Engineer: The target is an XRE family transcriptional regulator from Eubacteriales: MEPMYLSIQPVETGKRIKQLLSEQNYTIREVQGAFGFENPQAIYKWIAGKSLPSLDNFIILSRLLHTSIENILVIDGDIPRLWVSLNQWFNDIFSLLPYNRVIRK

The starting antibody Fv, numbered sequentially along each chain, is: VH: EVQLVQSGAEVKKPGASVKVSCKASGYTFTRRSIHWVRQAPGQGLEWIGYILPIFGTATYARKFQGRVTMTADTSTSTVYMELSSLRSEDTAVYYCARLDASVDDGFVYWGQGTLVTVSS VL: DVQVTQSPSSLSASVGDRVTITCRSSQSLLLDFGINFLSWYLHKPGKAPQLLIYEASKRASGVPDRFSGSGSGTDFTLTISSLQPEDFATYYCQQSFYSILTFGQGTKVEIK

Predicted complex (target, then binder):
């Protein structure tokens, strides 16, 4: 069995954090208050992908955003996600074969 | 529409406490902070603090630490600011205010103000 | 606490005048990514304050074009290009970079 090489994508995770905060209609001030931060620097660094939240801060984010930590993360090399994409591409190729084009559902 | 409606004017003696209410409507109450700002006669605006109802957390200006308490009642969508050990210099109009998500750092929504008079 | 100081404390002007008010912060209000956490408010007796400018230079919704904000870091300016009768009021700058917010002492703009 080969070792798994998964990594968090900081820039894409930061974009996801920003998206989720916007969907919940939170202001940066309100997020800052929830974390007890003196200023918003850390939050803007997360959103820009310059740093990741600590694990404790991910827990707080998950409660604030009403979602799981995994839904907040963007992970590179996730084999289940790659597997789903390959299956979708394979099915699309089947539908383009001459016989499948004529009978297409 | 976002609305902040405050309780009526109060007259208090020095050493007493006052509790001003701010009833919010037109948004999801628990997810927005409510701030309190006052203006004494002949003076400028002074920030007192805020409360975030979803976590029950509050932050107060150093000047008011120990004399102010902010609470929230989610069942009535109402925030309270209680100021104790009142002095004559606490005579002011007290406002509640809310940020808007589109501006993040600006108070767009304000209550009508509550006059608190402290006199012997 | 971060101090924000306005100048002047008061001024007299006529309708049509250009008015400039300055605000200086004891610490930088500039976020590393180019956002300045400085707002300007208009306040008239008997009314709630009204947000004019946020992020140092952005006009709030419904605020006339004659109001503009500029500056960065520690030095900020509110400009009223042509003063109107409804603009006679007290103006406040306010920092919101830190968890404890502070207002300037105010600048009263009076009719000459």
């Amino acid at each position: 069995m080969e070792p798994m090489y998964l990594s968090i994508q900081p820039v894409e995770t930061g974009k996801r954090i920003k998206q989720l905060l916007s969907e919940q209609n939170y202001t940066i001030r309100e997020v800052q208050g929830a974390f007890g931060f003196e200023n918003p620097q850390a939050i803007y660094k997360w959103i820009a992908g310059k740093s990741l939240p600590s694990l404790d801060n991910f827990i707080i984010l998950s409660r604030l955003l009403h979602t799981s930590i995994e839904n907040i993360l963007v992970i590179d090399g996730d084999i289940p996600r790659l597997w789903v994409s390959l299956n979708q591409w394979f099915n699309d190729i089947f539908s383009l074969l001459p016989y499948n084009r004529v009978i297409r559902k | 529409e976002v609305q902040l409606v405050q309780s009526g004017a109060e007259v208090k003696k020095p050493g007493a406490s006052v509790k001003v209410s701010c009833k919010a409507s037109g948004y999801t109450f628990t997810r927005r902070s409510i701030h309190w700002v006052r203006q004494a006669p002949g003076q400028g605006l002074e920030w007192i603090g805020y409360i975030l109802p979803i976590f029950g957390t509050a932050t107060y200006a150093r000047k008011f630490q120990g004399r102010v308490t902010m609470t929230a009642d989610t069942s009535t969508s109402t925030v309270y600011m209680e100021l104790s050990s009142l002095r004559s210099e606490d005579t002011a109009v007290y406002y509640c205010a809310r940020l808007d998500a589109s501006v993040d750092d600006g108070f767009v929504y304000w209550g009508q103000g509550t006059l608190v008079t402290v006199s012997s | 606490d971060v101090q924000v100081t306005q100048s002047p404390s008061s001024l007299s002007a006529s309708v049509g005048d250009r008015v400039t008010i300055t605000c200086r912060s004891s610490q930088s209000l500039l976020l590393d990514f180019g956002i300045n956490f400085l707002s300007w408010y208009l306040h008239k007796p008997g009314k709630a304050p009204q947000l004019l400018i946020y992020e140092a230079s952005k006009r709030a919704s419904g605020v006339p074009d004659r109001f503009s904000g500029s500056g960065s870091g520690t030095d900020f300016t509110l400009t009223i290009s042509s003063l109107q009768p409804e603009d006679f009021a007290t103006y406040y700058c306010q920092q919101s970079f830190y968890s404890i917010l502070t207002f300037g002492q105010g600048t009263k703009v009076e009719i000459k």

Analyst: Every structure and outcome here is a computed prediction rather than a measurement.

Engineer: With H: and L: marking the binder's heavy and light chains, and target residues unprefixed, would L:L31N and L:Y98S make a stronger or weaker binder?

Analyst: Weaker, by prediction, so the starting design remains our reference. L:Leu31 rests against Gln41 and Tyr44, while L:Tyr98 touches Glu38 and hydrogen-bonds through its backbone to Arg29. The variant has no reliable pose, so lost packing is only a possible cause.

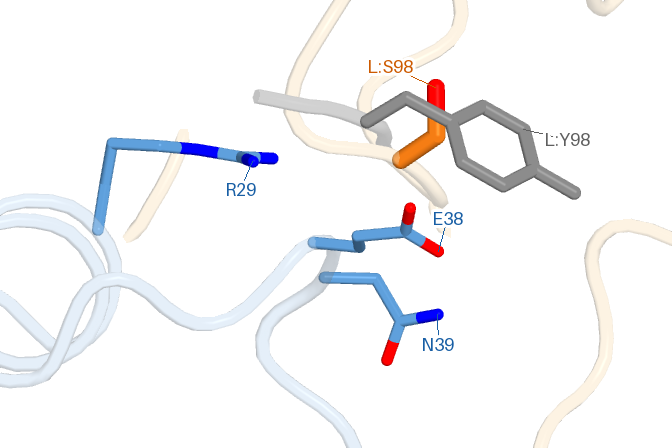
L:Y98S is shown near Arg29, Glu38 and Asn39, with the old side chain gray, the new orange and target residues blue. Only one of the repeated predictions is pictured each time, with dashes for its possible hydrogen bonds; the text follows the consensus of the predictions, so the two can differ.

Engineer: What is your verdict on L:L31V with L:Y98T?

Analyst: Favourable; predicted binding rises, and this becomes the reference. L:Val31 keeps a nonpolar contact with Tyr44, L:Thr98 only grazes the target, and L:Asp32 gains a salt bridge to Lys50. The smaller, branched side chains may let the loops settle differently, though neither earns separate credit.

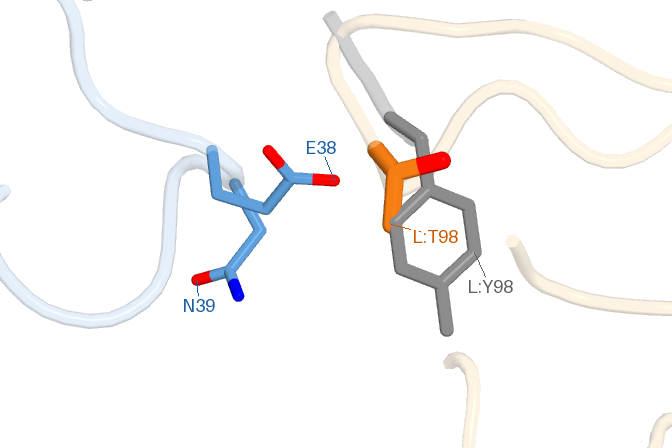
L:Y98T is shown beside Glu38 and Asn39.

Engineer: Would H:P53I with L:S99N improve the binder?

Analyst: Probably, yes; it is predicted to bind better, and both mutations carry forward. Neither residue at H:53 makes steady target contact, and L:Asn99 keeps serine's packing and backbone hydrogen bond with Glu38. H:Leu52 gains contact with Gly33, but the contacts do not clearly explain the improvement.

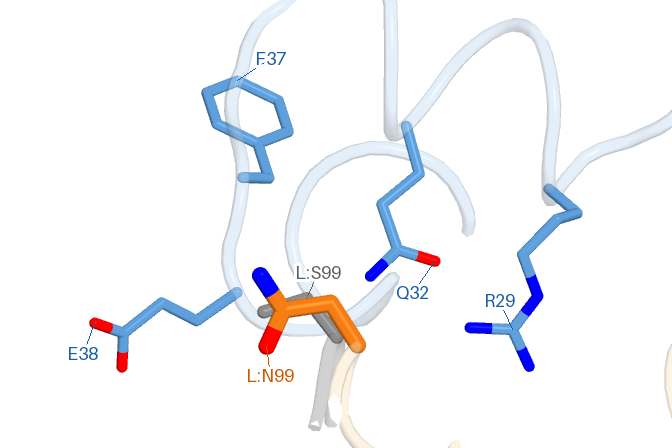
L:S99N is shown with Arg29, Gln32, Phe37 and Glu38.

Engineer: After L:V31N and L:T98S, how well does it bind?

Analyst: Far less well, the predictions say, so the reference stands. In it, L:Val31 lies against Gln41 and Tyr44, and the L:Thr98 backbone can bond to Arg29. This asparagine and serine pair again gives no dependable pose, suggesting that one or both positions need some nonpolar bulk.

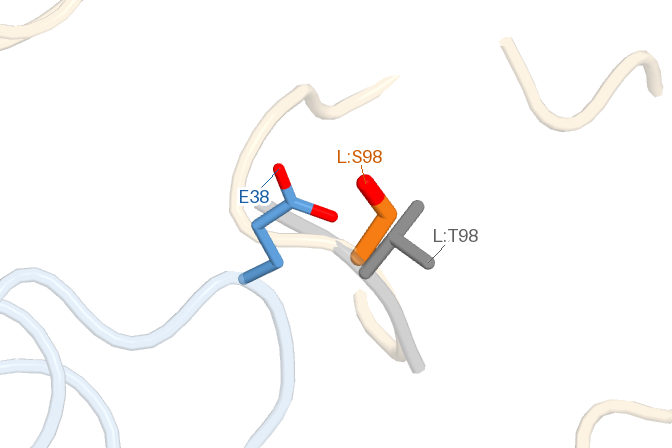
L:T98S is shown beside Glu38.

Engineer: Should I prioritize H:L99E with H:A101T?

Analyst: Yes; predicted binding rises, making this the reference. In the third heavy-chain loop, H:Leu99 has no steady contact, whereas H:Glu99 forms a salt bridge with Arg29. H:Thr101, like alanine, merely brushes Thr27, and H:Arg31 gains a salt bridge to Glu30. Charge pairing plausibly helps, although the mutations are not separated.

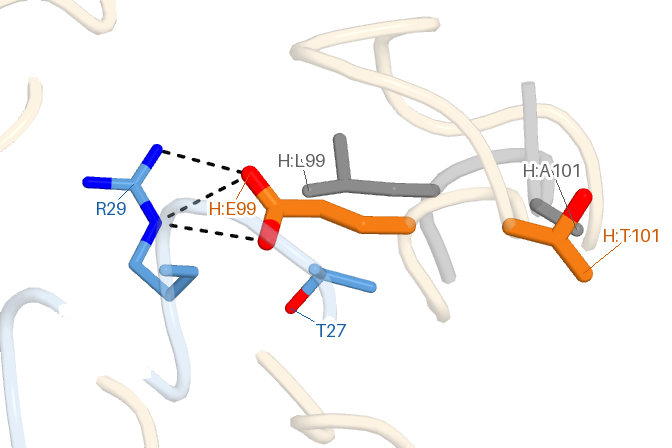
H:L99E and H:A101T are shown with Thr27 and Arg29.

Engineer: Would H:R32K with L:D32Y give a stronger or weaker binder?

Analyst: Weaker, as modelled, so neither is kept. H:Lys32 preserves the charge but loses arginine's hydrogen bonds to Asn25 and Glu30. L:Tyr32 reaches Gln41, Lys45 and Lys50 but cannot replace aspartate's salt bridge to Lys50. Either loss could matter.

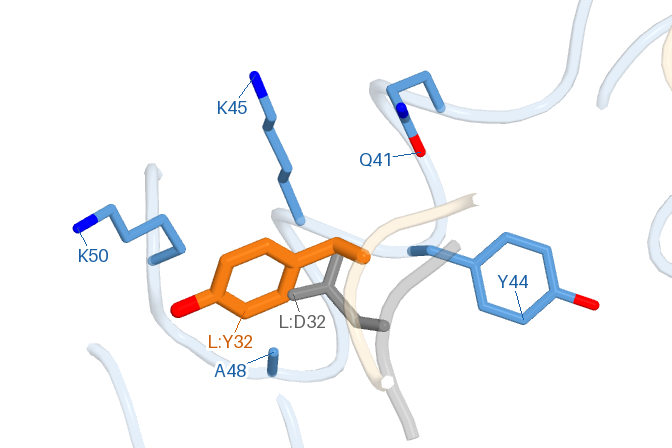
L:D32Y is shown among Gln41, Tyr44, Lys45, Ala48 and Lys50.

Engineer: How do you judge H:L52I with H:F55Q?

Analyst: Unfavourable; predicted binding falls sharply. In the second heavy-chain loop, H:Ile52 keeps leucine's contacts with Glu30 and Gly33 but misses Arg29. H:Gln55 hydrogen-bonds to the Ala34 backbone but gives up phenylalanine's packing against Glu30 and Leu64. An amide may suit that partly nonpolar patch poorly.

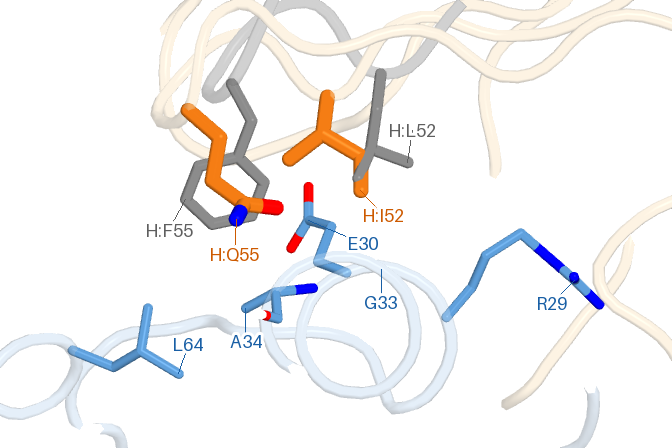
H:L52I and H:F55Q are shown with Arg29, Glu30, Gly33, Ala34 and Leu64.

Engineer: Would H:S33G with L:D32I make it better?

Analyst: Probably not; the prediction looks worse. H:Gly33 loses serine's faint touch on Arg29 and may loosen the loop, where H:Arg32 loses its backbone bond to Glu30. L:Ile32 sits against Tyr44 and Lys45, but the Lys50 salt bridge disappears again.

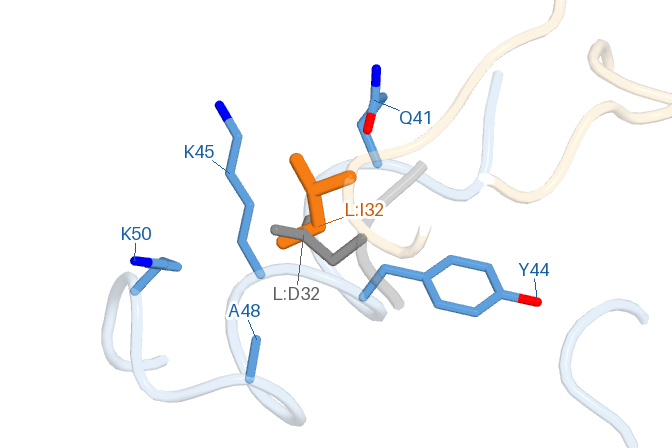
L:D32I is shown among Gln41, Tyr44, Lys45, Ala48 and Lys50.

Engineer: How well does it bind after H:R31Y and H:F55I?

Analyst: Much less well than the reference, by prediction. H:Arg31 bonds to the Gln24 and Asn25 backbones and pairs with Glu30, while H:Tyr31 scarcely reaches Glu30. H:Ile55 retains only Ala34 among phenylalanine's three partners. Both lost charge pairing and thinner packing could contribute.

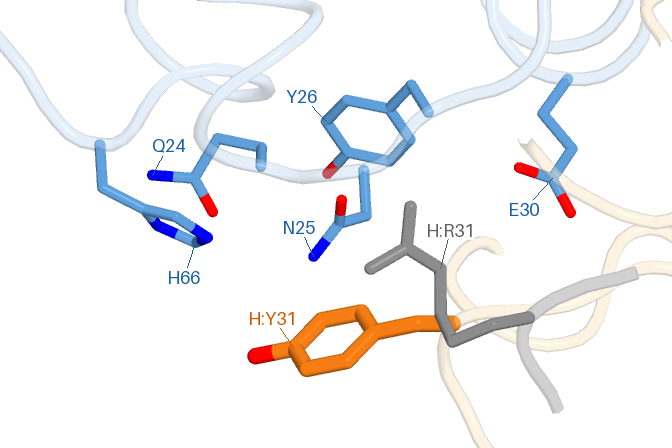
H:R31Y is shown with Gln24, Asn25, Tyr26, Glu30 and His66.

Engineer: Does H:I54L with L:I100P deserve priority?

Analyst: No; expected binding falls. H:Leu54 leans on Tyr26, which isoleucine only skims, and L:100 makes no steady contact either way. Proline might distort its loop, since neighbouring L:Asn99 loses its packing against Glu38, but the contacts leave the cause uncertain.

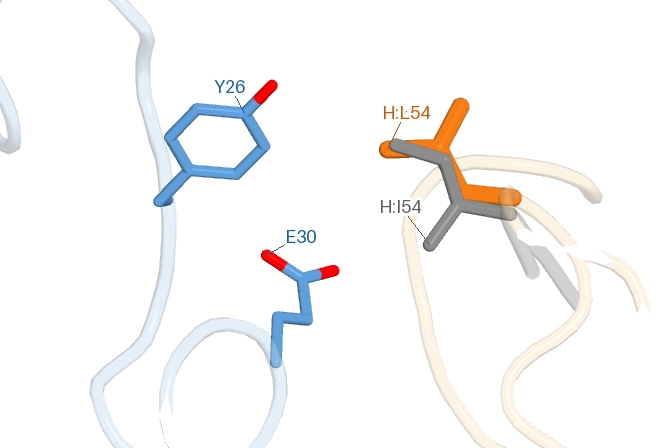
H:I54L is shown beside Tyr26 and Glu30.

Engineer: With H:L52F and H:D100N, would you call it stronger or weaker?

Analyst: Far weaker, as computed. H:Phe52 trades leucine's Arg29 contact for Ala34, while H:Asn100, like aspartate, hardly meets Thr27. Glu30 loses its salt bridge with H:Arg31 and its bond to the H:Arg32 backbone. The larger ring may shift the fit, though removing aspartate's charge could also matter.

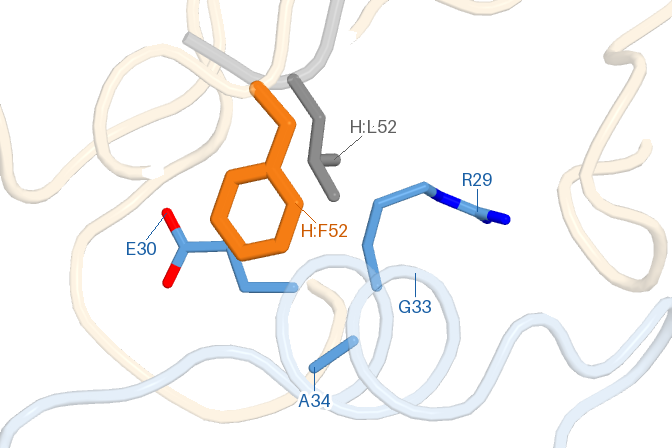
H:L52F is shown with Arg29, Glu30, Gly33 and Ala34.

Engineer: What verdict would you give H:L52H with L:N99D?

Analyst: Unfavourable; modelled binding drops steeply. H:His52 also misses Arg29, and H:Arg31 loses its hydrogen bonds and salt bridge. L:Asp99 keeps asparagine's backbone bond to Glu38 but puts a negative charge beside that acid, which probably repels it.

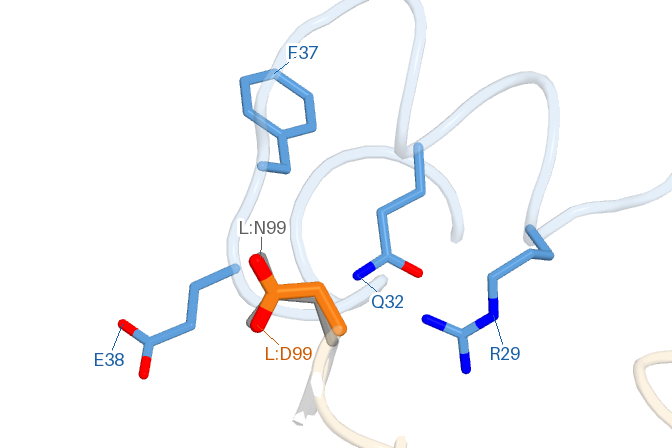
L:N99D is shown with Arg29, Gln32, Phe37 and Glu38.

Engineer: Would H:E99L with L:N99S be an improvement?

Analyst: Probably not; predicted binding is worse. H:Leu99 touches Arg29 without pairing with its charge, and the salt bridge from H:Arg31 to Glu30 goes too. L:Ser99 keeps the backbone bond to Glu38 and adds another hydrogen bond, so the lost bridges seem the likelier cause.

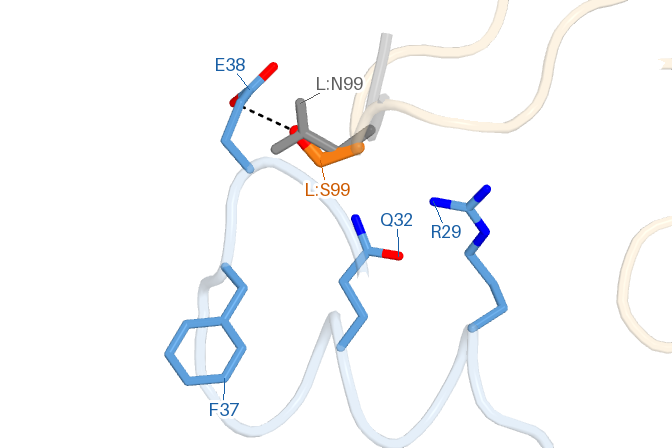
L:N99S is shown with Arg29, Gln32, Phe37 and Glu38.

Engineer: After H:E99L and L:T98Y, how does it bind?

Analyst: Far less well, the predictions indicate. The same two salt bridges vanish. L:Tyr98 replaces threonine's glancing contacts with packing against Asn39 and a backbone bond to Arg29. The steeper fall hints that tyrosine fits poorly here, although its contacts do not show why.

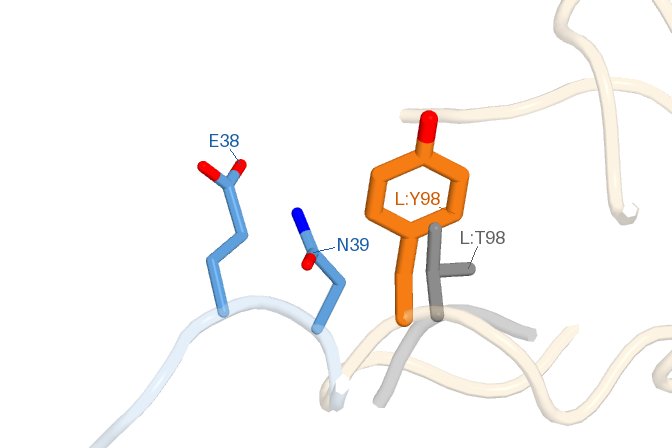
L:T98Y is shown beside Glu38 and Asn39.

Engineer: Should I prioritize H:I54F with L:F33V?

Analyst: No; computed binding falls, and the reference stays. H:Phe54 meets Tyr26 more fully than isoleucine does. L:Val33 keeps Tyr44 and reaches Lys50 but loses phenylalanine's contacts with Ile47 and Ala48. Reduced coverage of that helix may outweigh any gain.

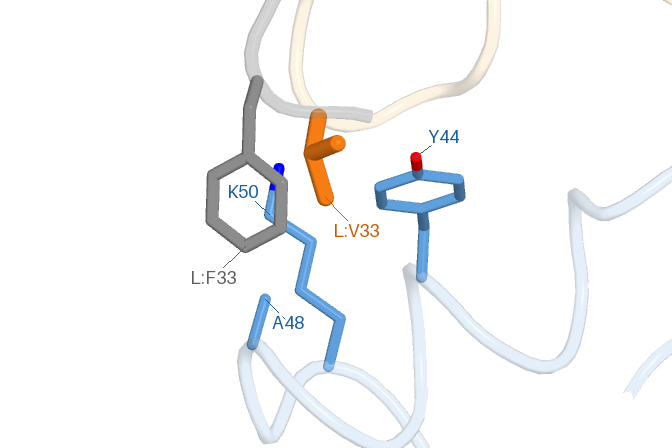
L:F33V is shown with Tyr44, Ala48 and Lys50, with the old binder overlaid on the new pose.

Engineer: Which design is best overall?

Analyst: The one carrying L:L31V, L:Y98T, H:P53I, L:S99N, H:L99E and H:A101T. It is predicted to bind far better than the start, with a confidently modelled interface: VH: EVQLVQSGAEVKKPGASVKVSCKASGYTFTRRSIHWVRQAPGQGLEWIGYILIIFGTATYARKFQGRVTMTADTSTSTVYMELSSLRSEDTAVYYCAREDTSVDDGFVYWGQGTLVTVSS VL: DVQVTQSPSSLSASVGDRVTITCRSSQSLLVDFGINFLSWYLHKPGKAPQLLIYEASKRASGVPDRFSGSGSGTDFTLTISSLQPEDFATYYCQQSFTNILTFGQGTKVEIK

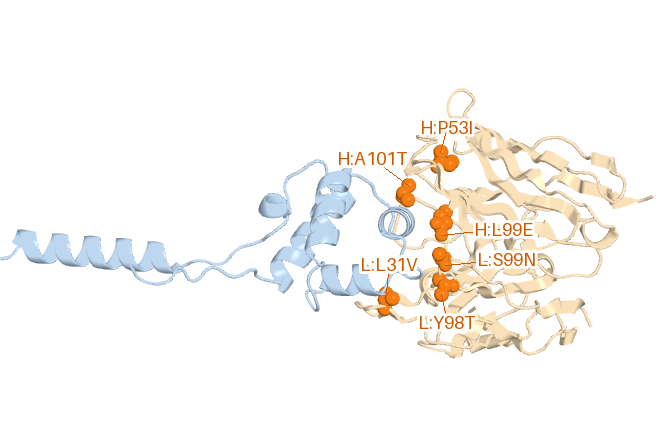
The whole complex shows the target in pale blue, the binder in pale orange and the mutated side chains as orange spheres.

Engineer: What does this target want from a binder?

Analyst: The predictions favour complementary charges at three sites: H:Glu99 against Arg29, H:Arg31 against Glu30 and L:Asp32 against Lys50. H:Arg32 adds hydrogen bonds around Asn25, and neutral L:Asn99 holds Glu38 backbone to backbone.

They also favour nonpolar side chains of particular shapes. H:Leu52 spans Arg29, Glu30 and Gly33, aromatic H:Phe55 covers Ala34 and Leu64, and L:Val31, L:Phe33, L:Ile35 and L:Phe37 surround Tyr44. Compact threonine appears to suit L:98.

They disfavour removing the salt bridges, placing an acid beside Glu38, reshaping H:Leu52, giving up the rings at H:55 or L:33, and combining L:Asn31 with L:Ser98. Because every variant changes two residues, each single-position preference remains an inference.